The starting design is an 84-residue minibinder that lays two helices against its target, C-type lectin domain family 17, member A-like isoform X2, from Saccostrea cucullata. Every structure and outcome here comes from a model's prediction of the interface, and none from a measurement at the bench.

Target sequence: MEDITMIQVLILWSAPLLTCADCPTGWKNFQDKCYFLSHTLETWTGASIICQSYHSKLAEPNTHSEIGYLSSEVSSVSAGEFWVGITDIIAENQWIYDSSLTPIEITNWGPNEPDGQQGENCVIMSAWFHGKYADVECHTKRKFICERDKPLIGQIVG

Starting binder sequence: DKKEERKEELMELLGIFFRNYYNKYPELGEKYGVNPENVEKILEKLSLEDLKELYKKFREVFQNGDPTEESLKKLFEELFKLAK

Computed backbone of the complex, before any changes:
Amino acid sequence: MEDITMIQVLILWSAPLLTCADCPTGWKNFQDKCYFLSHTLETWTGASIICQSYHSKLAEPNTHSEIGYLSSEVSSVSAGEFWVGITDIIAENQWIYDSSLTPIEITNWGPNEPDGQQGENCVIMSAWFHGKYADVECHTKRKFICERDKPLIGQIVG
Amino acid sequence: DKKEERKEELMELLGIFFRNYYNKYPELGEKYGVNPENVEKILEKLSLEDLKELYKKFREVFQNGDPTEESLKKLFEELFKLAK
Repeated sequence: MEDITMIQVLILWSAPLLTCADCPTGWKNFQDKCYFLSHTLETWTGASIICQSYHSKLAEPNTHSEIGYLSSEVSSVSAGEFWVGITDIIAENQWIYDSSLTPIEITNWGPNEPDGQQGENCVIMSAWFHGKYADVECHTKRKFICERDKPLIGQIVG
Repeated sequence: DKKEERKEELMELLGIFFRNYYNKYPELGEKYGVNPENVEKILEKLSLEDLKELYKKFREVFQNGDPTEESLKKLFEELFKLAK
């Protein structure tokens, strides 16, 4: 007699799909990542440090689907303005992902952005622009988005 | 000009990073004579290019999650060497 049932076979086939844990409480799930949209306001650097304490980074959207998802989330927040991990602090008008120091791959600027205002070296996603980017002064206080990969199940047990 | 504005912005961002991590590991700052009271004057001695390189090194330390005491030690050592 077989010791394996159809239920046991189905469980084995779904096991690779169960190796990634759910996102932490309070984080949103999209594709292979978890996102935290803050309720508190921080400077861009302060937000970056907070994301690091969550084992994450400021969000660095690099696919159209990711941008679309985050734009929708930002737009659902009244007057929402959220830091992302994009800056030109190294060289004016050379917008980079902060974690890798590489150029952004997809432009998502709002109308007339970036406007090149003095000292506007950091980027928000703005509900005013339907989630599109605007450059603002890094020292202003805004909400922020952290991103991280979904944790592996083994990491959660530990 | 734009160089001076860029330098001031980098100094301010690095100052915020330094103060945050000094509070985690104050003995590293004490060892290298770097503290919240003098960090701005130390950063003012650096050229714009040195400030850019220091910022890049800060980001490299944090690419893979929380910084360790050893990785922050390297950053404080670099700051001290550049300030000479």

The binder's helix 1 runs from the target's loop residues Gln118 and His139, past Ile89, to a target helix bearing Thr45, Ile49 and Gln52. Binder helix 4 lies alongside, covering the target's Ile90, Asp98 and Leu101. Each step tests one substitution against the incumbent, the best design so far.

## Step 1: I16E

The binder's Ile16, in helix 1, rests against the target's Thr45. Applied to the incumbent, I16E is predicted to favor binding, and it is carried forward.

Glutamate keeps the Thr45 contact and adds a hydrogen bond to the target's Thr43, while the binder's Glu9 shifts from Ile89 toward Gly119. The likely advantage is that a carboxylate can pair with a threonine hydroxyl, which isoleucine cannot do.

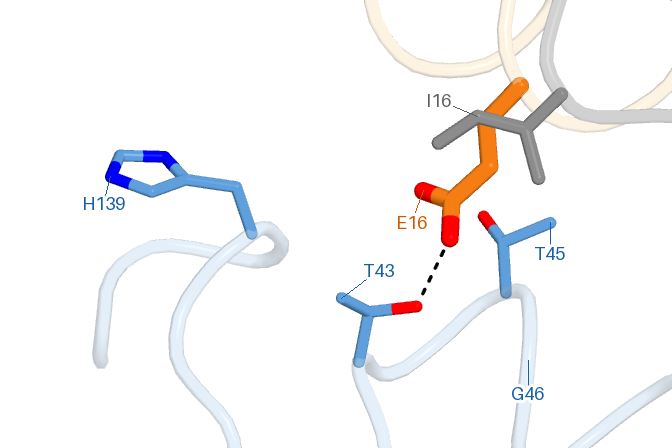
I16E, with the old side chain in gray, the new one in orange and the target's Thr43, Thr45, Gly46 and His139 in blue. In every panel, a dashed line is a polar contact in that particular model; some don't hold up in repeat predictions, and the text doesn't count them.

## Step 2: R59K

In helix 4, the binder's Arg59 forms a salt bridge with the target's Asp98 and leans on Leu101. The R59K substitution boosts predicted affinity and joins the incumbent.

Lysine keeps the same salt bridge and the same neighbors, so the contacts do not explain the gain. Its smaller charged tip may simply fit more easily.

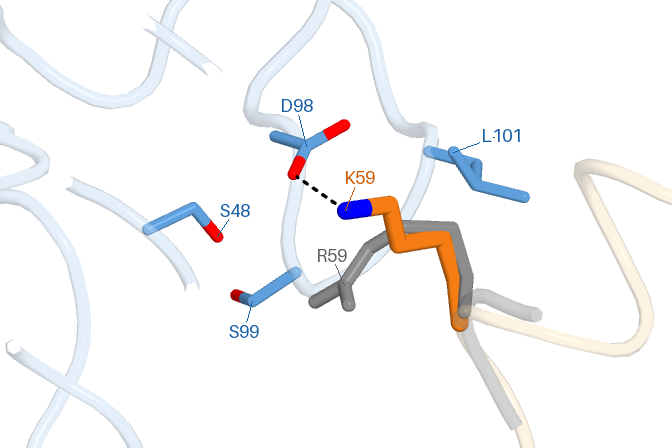
R59K beside the target's Asp98, Ser99 and Leu101.

## Step 3: E5K

Near the start of helix 1, the binder's Glu5 lies against the target's Gln118. If I had to sum up the prediction for E5K in a word, it'd be neutral. The incumbent stands.

Lysine only grazes Gln118 and Gly119. Tolerating a charge reversal suggests that this position sits on the rim and contributes little.

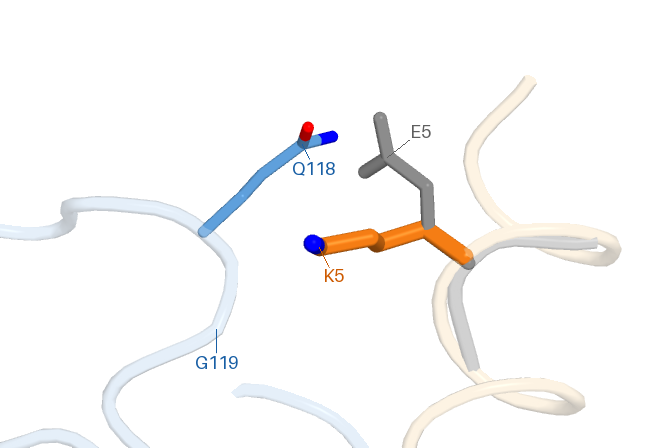
E5K near the target's Gln118 and Gly119.

## Step 4: D66N

The binder's Asp66, in a loop after helix 4, just brushes the target's Gln52, Ser53 and His55. In the model, D66N is binding-neutral, and it is not kept.

Asparagine stays in faint contact with Gln52 and Ser53. The lost charge apparently had no important partner on the target.

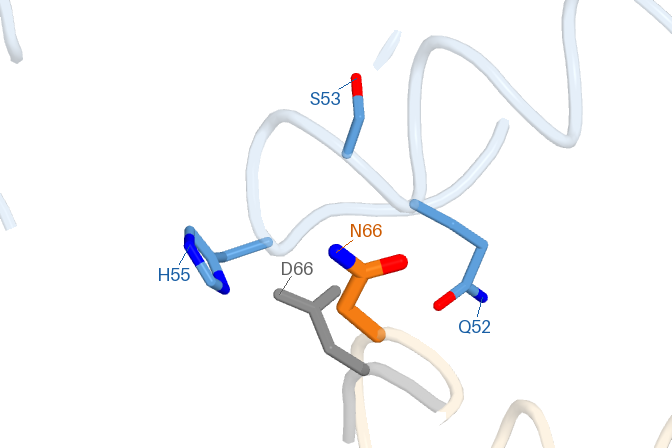
D66N with the target's Gln52, Ser53 and His55.

## Step 5: Y21F

In the incumbent, Tyr21 of helix 1 sits against the target's Ile49. Y21F compromises predicted affinity, so tyrosine stays.

Phenylalanine finds no lasting contact with the target, and the binder's Glu12 and Lys59 lose their packing against His139 and Leu101, although Leu13 gains Trp44. The missing hydroxyl, which bonds to the target's Gln52 in the starting model, may help hold the ring in place.

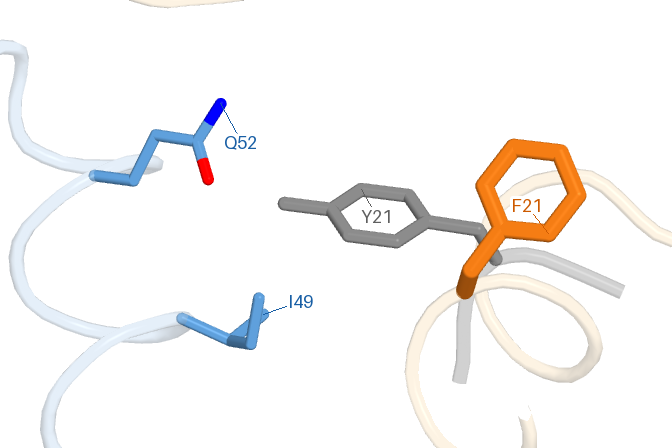
Y21F next to the target's Ile49 and Gln52.

## Step 6: L13M

Midway along helix 1, the binder's Leu13 touches the target's Ile89 and Cys138. In a word, the prediction for L13M is better, and methionine enters the incumbent.

It retains both contacts and also reaches the target's Trp44. The binder's Glu9 leaves Gly119 for Ile89 and Cys138, while Arg6 loses a hydrogen bond to Asn121 and Glu12 its packing against His139. A longer, flexible nonpolar chain probably fills this hydrophobic patch well enough to outweigh those losses.

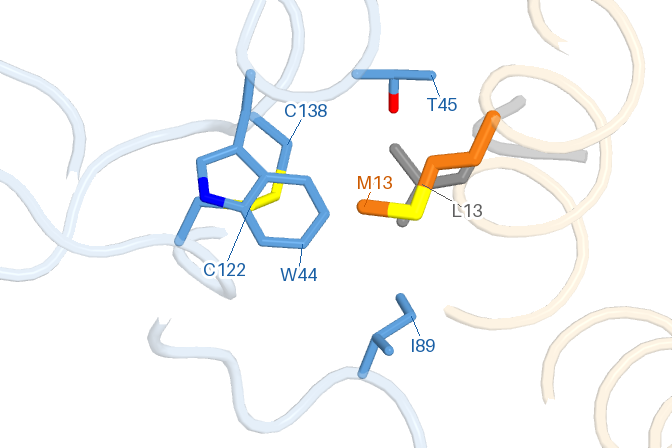
L13M among the target's Trp44, Thr45, Ile89, Cys122 and Cys138.

## Step 7: E5K

The binder's Glu5 still lies against the target's Gln118, and E5K is now tested with Met13 in place. Applied to this incumbent, it is predicted to leave binding about the same, and it is set aside.

Lysine makes only glancing contact with Gln118, again consistent with a peripheral position.

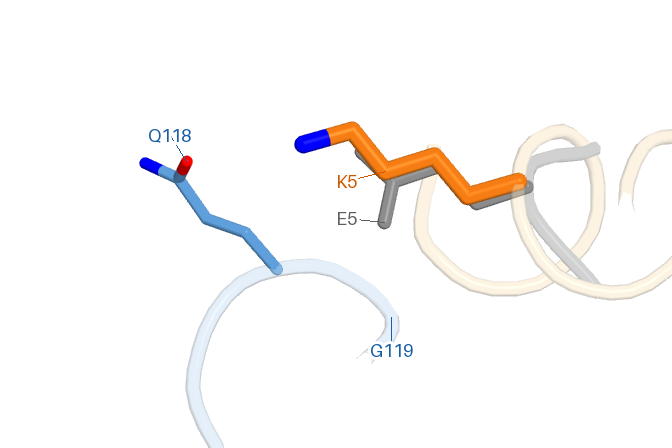
E5K by the target's Gln118 and Gly119.

## Step 8: N20H

Toward the end of helix 1, the binder's Asn20 meets the target's Ile49. The N20H substitution spares predicted affinity without improving it, so asparagine remains.

Histidine makes the same contact, and the binder's distant Glu5 picks up a hydrogen bond to the backbone of Gly119. There seems to be room beside Ile49 for a larger, mostly uncharged polar group, but no reward for it.

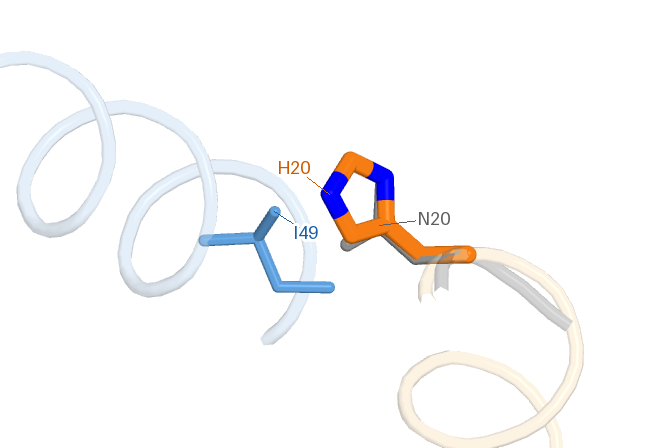
N20H against the target's Ile49.

## Step 9: F62M

The binder's Phe62, in helix 4, lies against the target's Gln52 and hydrogen-bonds to it through its own backbone. My one word for the computed effect of F62M is neutral, and the incumbent is unchanged.

Methionine preserves both interactions. A backbone bond needs no particular side chain, and the packing apparently needs no aromatic ring.

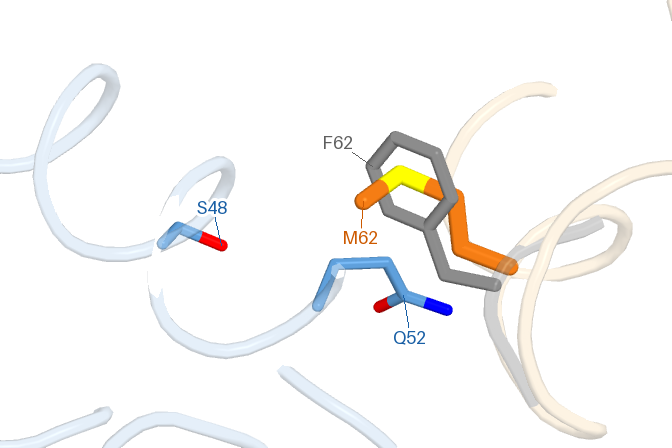
F62M with the target's Ser48 and Gln52.

## Step 10: L10F

Leu10, in binder helix 1, nestles against the target's Ile89. Applied to the incumbent, L10F disfavors binding in the model and is dropped.

Phenylalanine touches both Ile89 and Ile90, but the binder's Lys52 loses its own packing against Ile90. The ring may be too bulky where the two helices close around this loop, gaining its contact at a neighbor's expense.

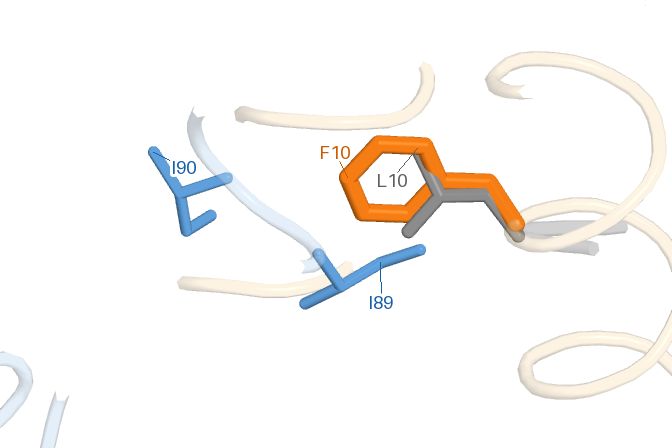
L10F beside the target's Ile89 and Ile90.

## Step 11: R6Y

The binder's Arg6, in helix 1, hydrogen-bonds to the backbone of the target's Asp88 and Ile89 and lies along Ile89 and Glu92. The R6Y substitution severely compromises predicted affinity, and arginine is retained.

Tyrosine looks well connected, bonding to the target backbone from Asp88 through Ala91 and touching Ile89 and Asn121. The binder's Tyr21 and Tyr55 gain contacts too, so the contacts alone do not explain so large a fall. What disappears is the Glu92 contact and a positive charge, which probably suits this acidic loop and its backbone carbonyls.

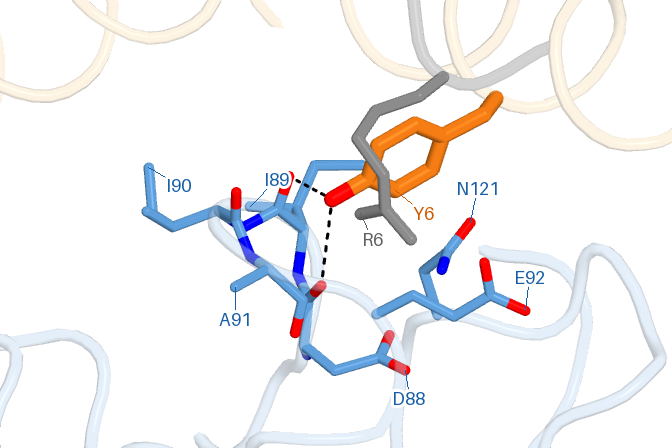
R6Y at the target's Asp88 to Glu92 loop and Asn121.

## Step 12: F62L

The binder's Phe62 still meets the target's Gln52 with both side chain and backbone. Summed up in a word, the prediction for F62L is neutral, so phenylalanine stays.

Leucine keeps the packing but not the backbone bond. Elsewhere, the binder's Glu5 gains a hydrogen bond to Gln118, and Glu16 loses one to the backbone of Gly46. As with methionine, a sizable nonpolar side chain seems sufficient here.

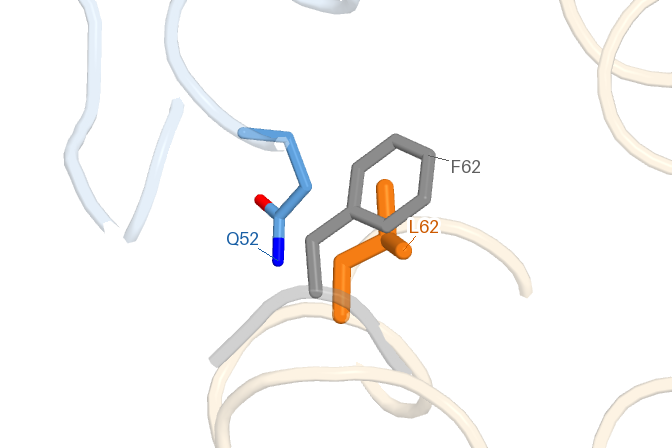
F62L against the target's Gln52.

## Step 13: R6V

This substitution returns to the binder's Arg6, with its bonds to the target's Asp88 and Ile89 backbone and its contact with Glu92. On the incumbent, R6V is expected to disfavor binding, and it is discarded.

Valine scarcely reaches Ile89 and has no side-chain donor for the loop. New contacts from the binder's Tyr55, Asp66 and Pro67 do not compensate, suggesting that arginine's length and charge are hard to replace.

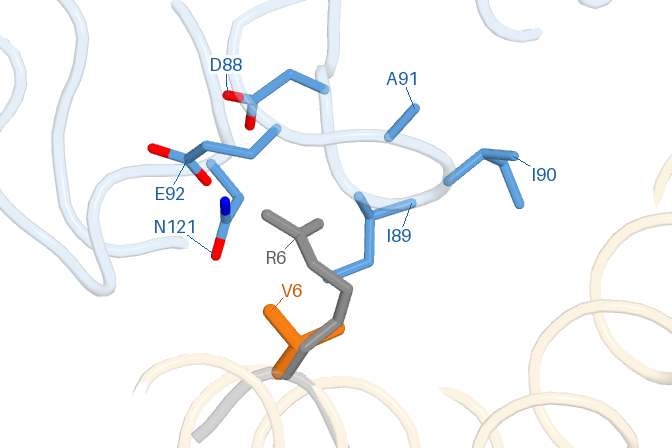
R6V with the target's Asp88 to Glu92 and Asn121.

## Step 14: M13H

The binder's Met13 sits among the target's Trp44, Ile89 and Cys138. M13H lowers predicted affinity, and methionine keeps its place.

Histidine touches the same residues and adds a hydrogen bond to the target's Thr45, but the binder's Glu9 loses Cys138 and Lys56 loses Ile90. Burying a rigid, polar ring in this greasy patch likely costs more than the bond returns.

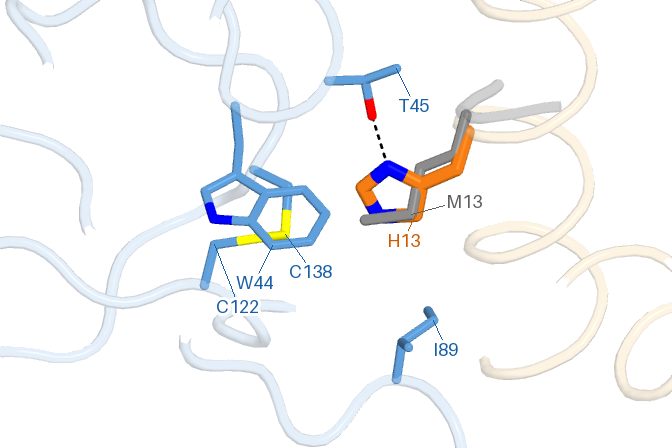
M13H amid the target's Trp44, Thr45, Ile89, Cys122 and Cys138.

## Step 15: N20D

The binder's Asn20 again starts from its contact with the target's Ile49. If one word must describe the computed outcome of N20D, it is worse. The incumbent holds.

Aspartate keeps that contact, and the binder's Glu9 and Tyr55 gain Asn121 and Ile90, so lost contacts are not the explanation. Since asparagine and histidine are both tolerated, I suspect the cost of placing a negative charge against a nonpolar side chain.

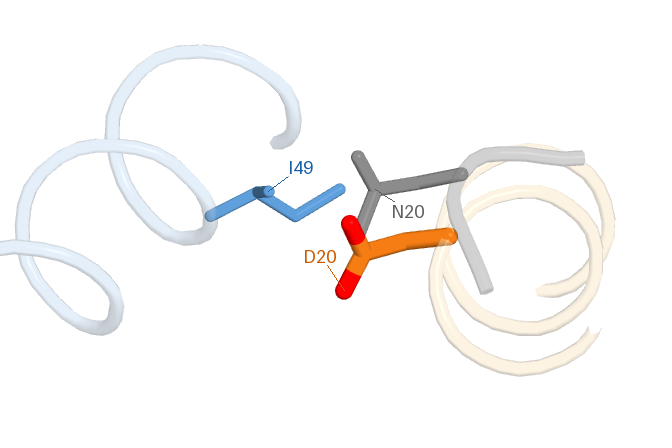
N20D beside the target's Ile49.

## Step 16: R6D

Here the binder's Arg6, still bonded to the target's Asp88 and Ile89 backbone and touching Glu92, has its charge reversed. Applied to the incumbent, R6D is predicted to disfavor binding and is not adopted.

Aspartate only skims Ile89 and Asn121, though the binder's Tyr55 gains Ile90. It cannot donate to backbone carbonyls, and the nearby acids may repel it. Like tyrosine and valine, it gives up both the positive charge and the Glu92 contact.

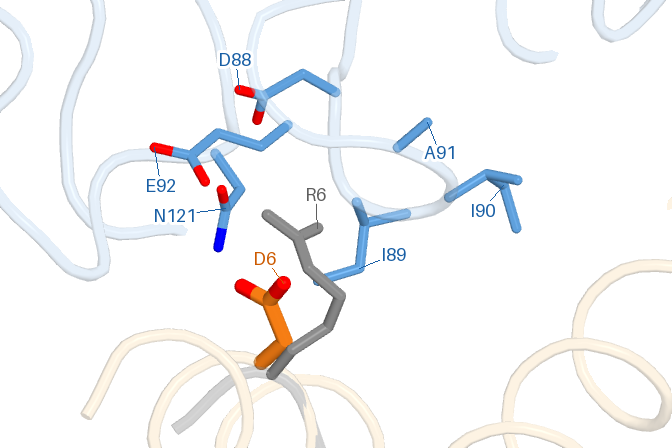
R6D facing the target's Asp88 to Glu92 and Asn121.

## The final design

The best design overall carries I16E, R59K and L13M. Its predicted binding is far better than that of the start, and its interface is modelled with confidence.

Final binder sequence: DKKEERKEELMEMLGEFFRNYYNKYPELGEKYGVNPENVEKILEKLSLEDLKELYKKFKEVFQNGDPTEESLKKLFEELFKLAK

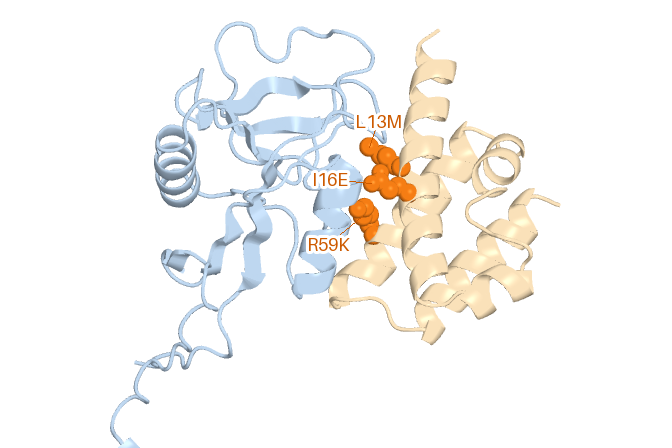
The final complex, with the target in pale blue, the binder in pale orange and the side chains that differ from the start as orange spheres.

## What this target wants

The predictions favor a binder that wraps the target's Ile89 loop. On helix 1, they call for arginine at position 6 to engage that loop's backbone and Glu92, leucine at 10 against Ile89, and a flexible nonpolar methionine at 13 to reach Trp44 and Cys138. Glutamate at 16 suits the target's Thr43 and Thr45, while near Ile49 an uncharged polar residue at 20 and tyrosine at 21 are preferred.

On helix 4, a positive charge at 59 pairs with the target's Asp98, with lysine favored over arginine. The binder's Phe17, Lys52, Tyr55, Lys56 and Gln63 also contact the target but go untested. Binder positions 5 and 66 tolerate the changes tried, and 62 accepts phenylalanine, methionine or leucine.

The predictions argue against replacing Arg6, crowding position 10, burying a polar ring at 13, putting an acid at 20 or removing the hydroxyl of Tyr21. Extra contacts are no guarantee of better predicted binding when the side chain's size or chemistry is at odds with its surroundings.